Designing a minibinder against an HNH endonuclease

The target is an HNH endonuclease from Streptomycetaceae, or possibly one domain of it, with this sequence: MKSHSKRREAIARGNNAAARLRRAVRKAVRGTCARCLTDYLPSAVDIDHIIPLSRGGEDVDSNVQVLCKLCHKLKTNEDFNRKPLPF

The site combines a helical surface with neighboring strands and loops. Against it sits an 89-residue minibinder, which starts as: QPVSEWSPEEKRDLFRFHMRVFQWLLDRYEGTPEGRGPMPPGFEEYAALSPEVGRLLDEAVAELRRTRDSDEFVEVAARYEREMRRLLQ

On the target, one side of the site runs from Arg35 to Tyr40, with Ser43 beyond. The other includes Cys68, Lys69, Leu70, Lys73, Leu74, Asn77 and Glu78. The binder faces them with helices 1 and 4. All structures and binding effects here are computed, and only experiments could confirm them.

Each round mutates the binder's parent sequence, meaning the best design so far, and is judged against it. Mutations carry forward only when the variant ranks better.

1. What do F22L and E45A do together? Phe22 in helix 1 only grazes target Leu70, and Glu45 in helix 2 has no lasting contact. Result: Predicted binding is improved, and both mutations carry forward. Leu22 rests against target Leu70, while Ala45 stays out of contact. The branched leucine may fit this hydrophobic spot better than a flat ring, though the two mutations are not tested separately.

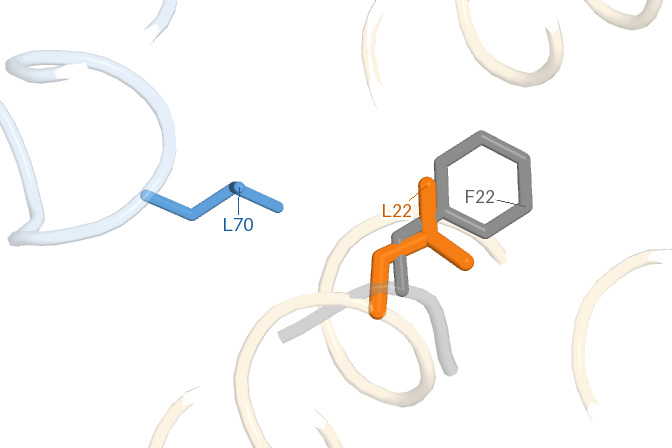
F22L is shown beside target Leu70, with the old side chain gray, the new one orange and the target residue blue. Each close-up shows one of several predicted models, with close polar atoms joined by dashes; only those that persist from model to model count as bonds in the text.

2. How about A78D with E81D in helix 4? Ala78 brushes target Leu74, and Glu81 forms a salt bridge with target Arg35 while lying near target Glu78. Result: The variant ranks far worse, and the parent sequence stays. No reliable pose emerges. A shorter acid may miss Arg35, and a new charge beside a leucine may be costly.

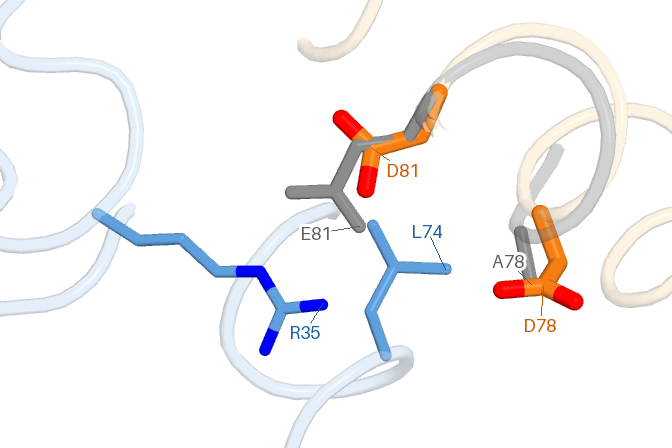
E81D and A78D are overlaid on the parent's pose, with target Arg35 and Leu74.

3. What follows from R12K and F15H in helix 1? Arg12 lies against target Leu37, and Phe15 against target Cys36. Result: The calculation strongly disfavors the pair. Lys12 only skims Leu37, and His15 leaves Cys36 for a faint contact with target Arg35. Lost nonpolar packing is the likely cost, with either mutation possibly responsible.

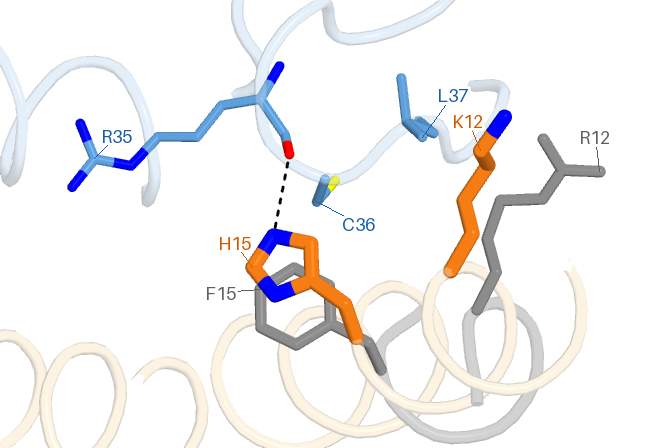
F15H and R12K appear with target Arg35, Cys36 and Leu37.

4. What does W6L do? Trp6 sits in a loop, with no persistent target contact. Result: Predicted binding is essentially unchanged, and the mutation is not kept. Leu6 finds no partner either, which probably explains the indifference.

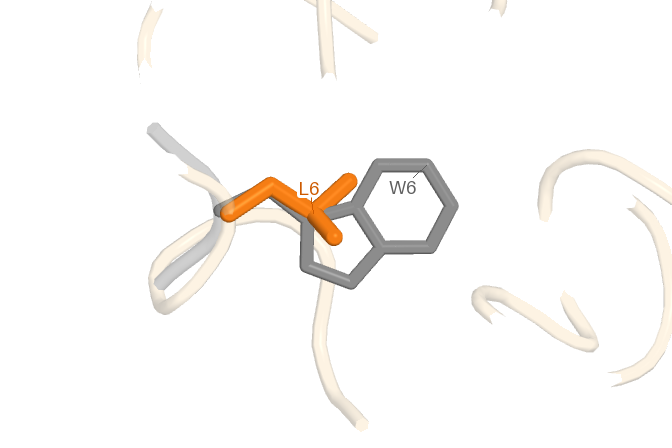
W6L is shown, with no target residue near enough to draw.

5. What if Q23F accompanies E81K? Gln23 in helix 1 lies against target Leu70, hydrogen bonding to its backbone in the starting model, and Glu81 pairs with target Arg35. Result: This is expected to be a much weaker binder. Its placement is uncertain, but a phenyl ring cannot make that hydrogen bond, and lysine would likely repel Arg35.

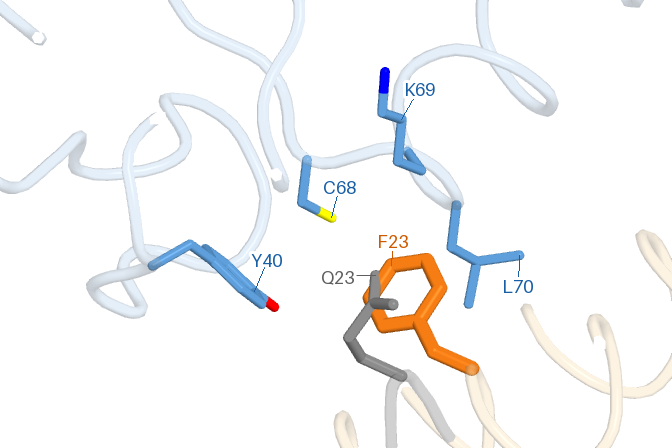
Q23F is shown among target Tyr40, Cys68, Lys69 and Leu70.

6. How do R12A and A78R fare? Arg12 leans on target Leu37, while Ala78 just reaches target Leu74. Result: The variant ranks worse. Binder Arg78 hydrogen bonds to target Asn77 and meets target Glu78, but Ala12 loses contact, and binder Arg16 loses its hydrogen bond to the Leu37 backbone. The losses may outweigh the gains, so new contacts alone are a poor guide.

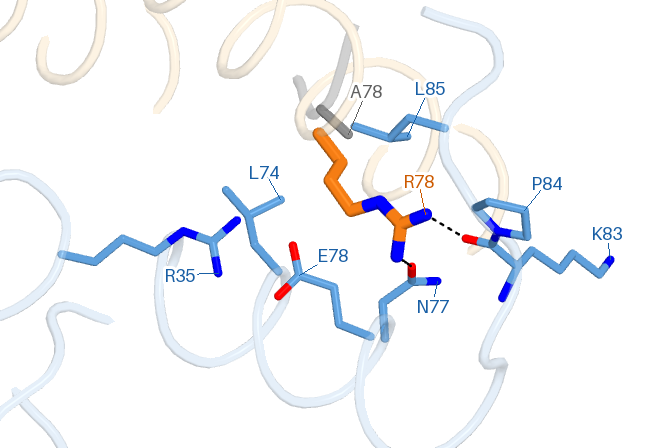
A78R appears with target residues including Arg35, Leu74, Asn77 and Glu78.

7. What happens with E30K alone? Glu30 in helix 1 forms a salt bridge with target Lys73. Result: Predicted binding is greatly reduced. The binder cannot be placed with confidence, plausibly because an attraction has become a repulsion between two lysines.

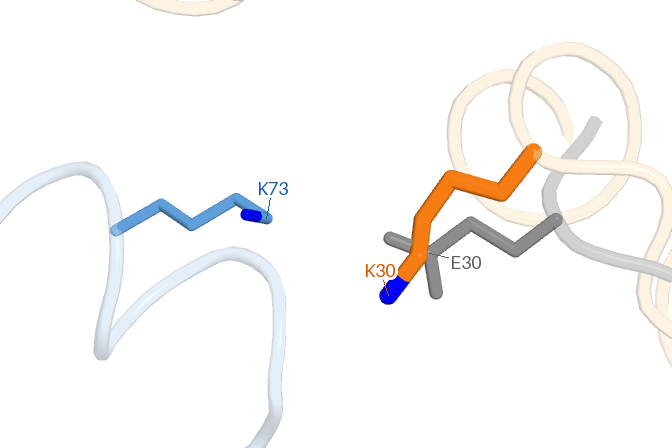
E30K is shown with target Lys73.

8. What about R12A with E30D? Arg12 contacts target Leu37, and Glu30 pairs with target Lys73. Result: The calculation disfavors this variant. Neither new residue holds a contact, so aspartate seems too short despite keeping the charge. Binder Arg16 loses its backbone hydrogen bond as in round 6, suggesting a link to the shared R12A.

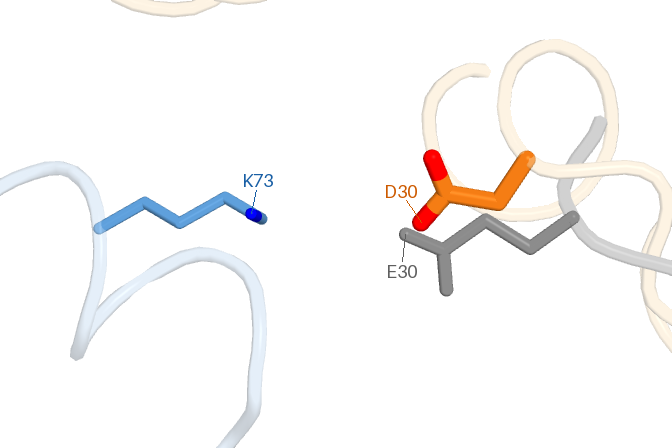
E30D is shown with target Lys73.

9. What comes of A77V? Ala77 in helix 4 lightly touches target Leu70 and Leu74. Result: It ranks far worse. There is no dependable pose to inspect. Valine may crowd a tight space, or its branching near the backbone may unsettle the helix.

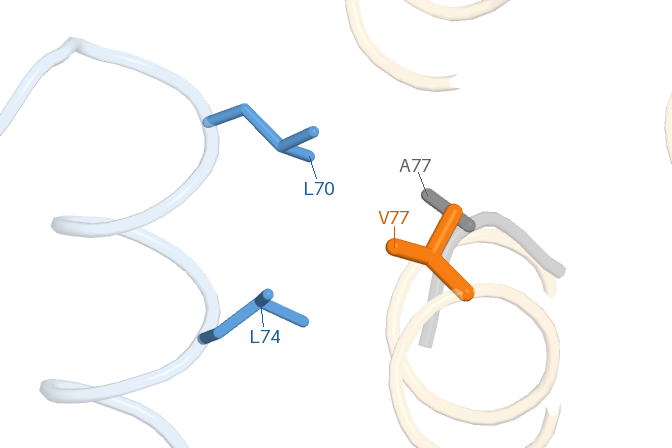
A77V appears beside target Leu70 and Leu74.

10. How does helix 1 take F15Y and L26E? Phe15 rests on target Cys36, and Leu26 on target Lys69, Leu70 and Lys73. Result: A much weaker binder is expected, and its pose is unresolved. Despite the nearby lysines, glutamate may be a poor substitute for nonpolar packing, and tyrosine's hydroxyl could also be hard to accommodate.

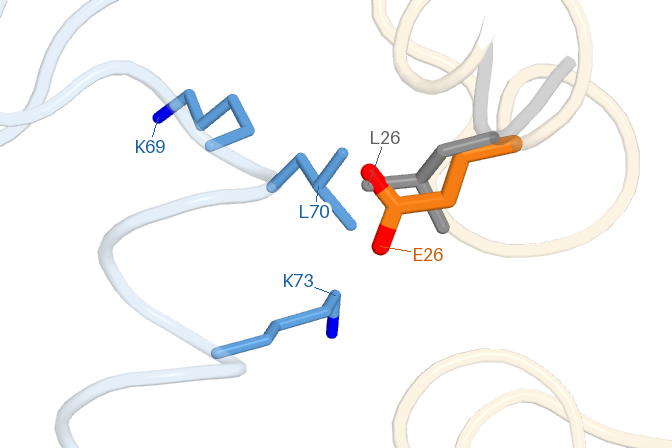
L26E is overlaid on the parent's pose, with target Lys69, Leu70 and Lys73.

11. What do L22F and E30R bring? Leu22 sits against target Leu70, and Glu30 bridges to target Lys73. Result: The pair is heavily disfavored by the calculation. No trustworthy pose is found. A positive charge facing Lys73 fits the reasoning of round 7, although the restored phenylalanine may contribute.

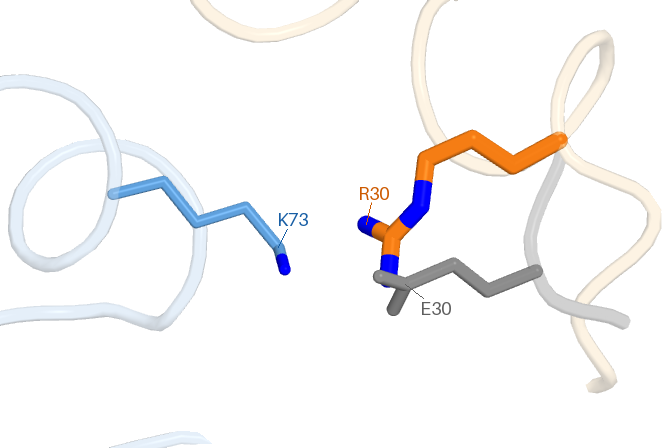
E30R is superimposed on the parent's pose beside target Lys73.

12. Where do R12L and D27A lead? Arg12 lies on target Leu37, while Asp27, also in helix 1, has no stable contact. Result: The variant ranks better and becomes the parent sequence. Leu12 only brushes Leu37 in this model, and Ala27 has no steady partner, so the contacts do not explain the gain.

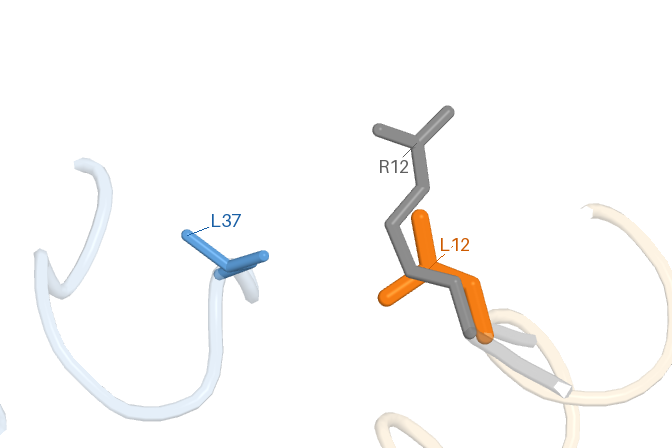
R12L is shown beside target Leu37.

13. What is the effect of Q23N? In the current parent, Gln23 contacts target Tyr40, Cys68 and Leu70, without the hydrogen bond seen at the start. Result: Predicted binding is improved, and the mutation carries forward. Asn23 keeps the Tyr40 and Leu70 contacts and hydrogen bonds to the Leu70 backbone. The shorter side chain probably positions its amide better.

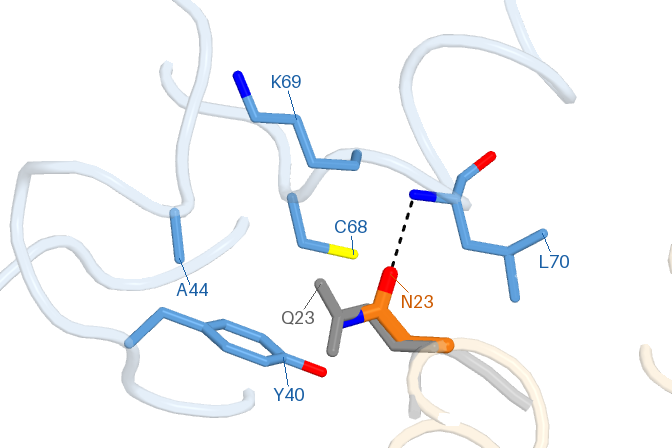
Q23N appears among target Tyr40, Ala44, Cys68, Lys69 and Leu70.

14. What if L22F and N23Q are combined? Both current residues contact target Leu70, and Asn23 also bonds to its backbone and meets target Tyr40. Result: The variant ranks far worse. Phe22 hardly reaches Leu70, and Gln23 regains target Cys68 but lacks the hydrogen bond. Binder Arg85 also loses a hydrogen bond to the target Arg35 backbone. New contacts from binder Glu34 to target Ser43 and Ala44 apparently cannot compensate.

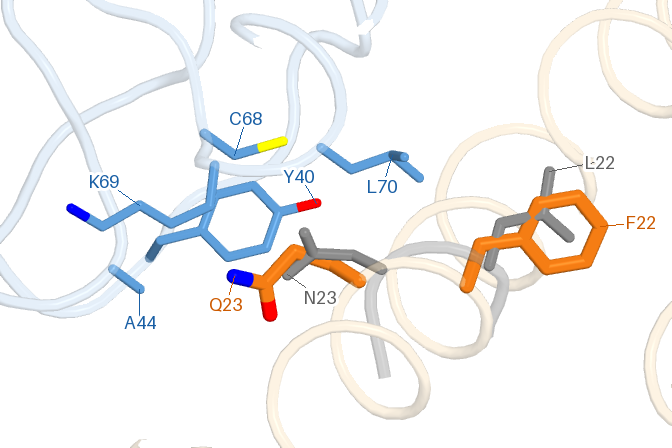
N23Q and L22F appear with target Tyr40, Ala44, Cys68, Lys69 and Leu70.

15. How do M19R and E81F perform? Met19 in helix 1 nestles against target Cys36, and Glu81 pairs with target Arg35. Result: Predicted binding is sharply reduced, with no convincing pose. Placing a charge at a nonpolar contact and removing a salt bridge could each be responsible.

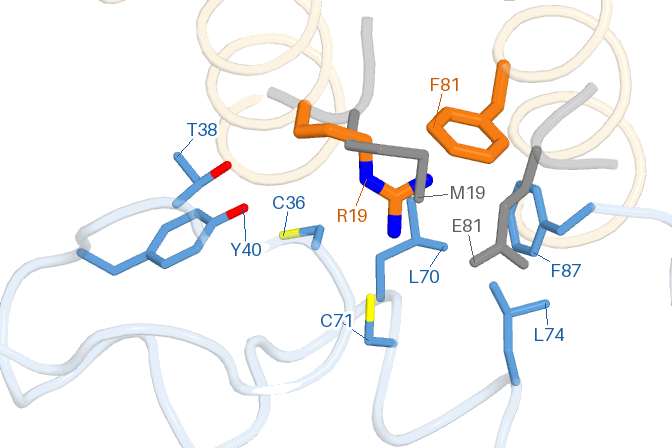
M19R and E81F are shown with target residues including Cys36, Thr38, Tyr40, Leu70 and Leu74.

16. What about R16L with V74N? Arg16 in helix 1 lies along target Leu37 and bonds to its backbone, while Val74 in helix 4 contacts target Lys73, Leu74 and Asn77. Result: The calculation strongly disfavors the variant and leaves its placement unclear. Leucine's side chain cannot hydrogen bond, and polar asparagine may pack less well than valine.

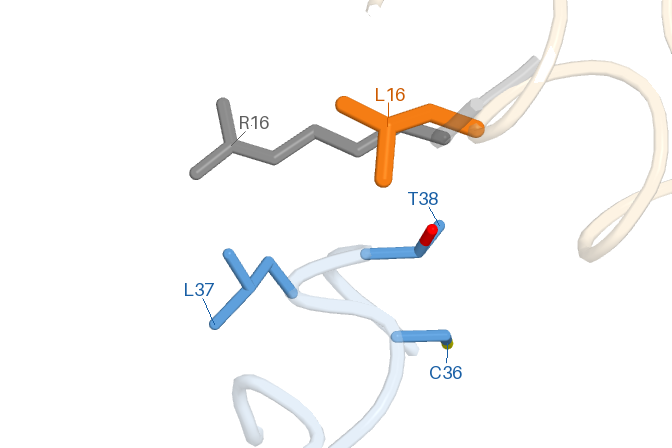
R16L appears with target Cys36, Leu37 and Thr38.

17. What does M39F do? Met39 lies in a binder loop without sustained target contact. Result: It ranks about the same, and the parent sequence stays. Phe39 also holds no contact, so the swap probably matters little to the interface.

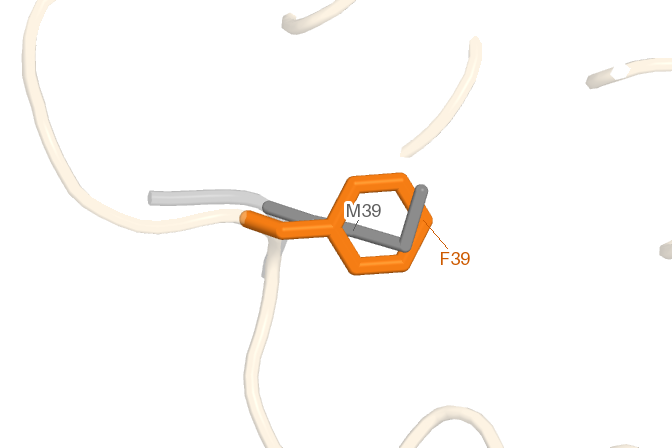
M39F is shown, with no target residue close enough to include.

The best design is the one from round 13, carrying R12L, F22L, Q23N, D27A and E45A. It ranks far better than the start, and its interface is predicted with confidence. Its sequence is: QPVSEWSPEEKLDLFRFHMRVLNWLLARYEGTPEGRGPMPPGFEAYAALSPEVGRLLDEAVAELRRTRDSDEFVEVAARYEREMRRLLQ

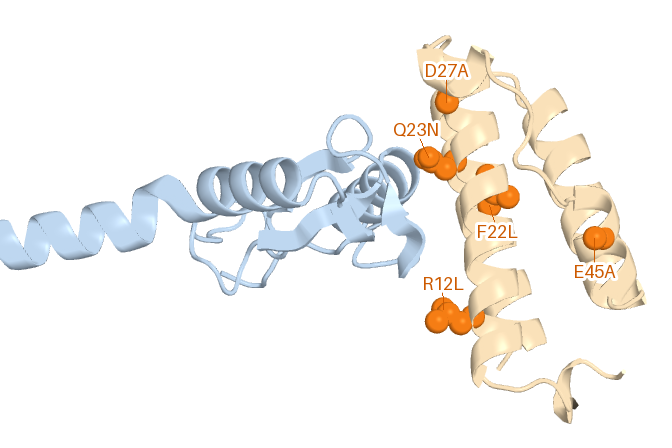
The whole final complex shows the target in pale blue and the binder in pale orange, with side chains that differ from the start as orange spheres.

What, then, does this target want? Along binder helix 1, the predictions favor nonpolar packing: Phe15 and Met19 on target Cys36, and Leu22 and Leu26 around target Leu70. Leu12 settles against target Leu37 in the final model. They also favor hydrogen bonds to the target backbone, from binder Arg16 to Leu37 and from the short amide of binder Asn23 to Leu70. Binder Arg20, never varied, adds another to target Asp39. Position 30 is best served by glutamate, which has the charge and reach for target Lys73.

On helix 4, the favored design keeps nonpolar Val74, a small Ala77, and Glu81 and Arg85 engaging target Arg35. The clearest predicted liabilities are lysine at binder position 30 and valine at 77, each tested alone. Paired mutations also caution against replacing Glu81, trimming position 12 to alanine, or making the packing residues more polar, while the loop swaps at 6 and 39 make little predicted difference.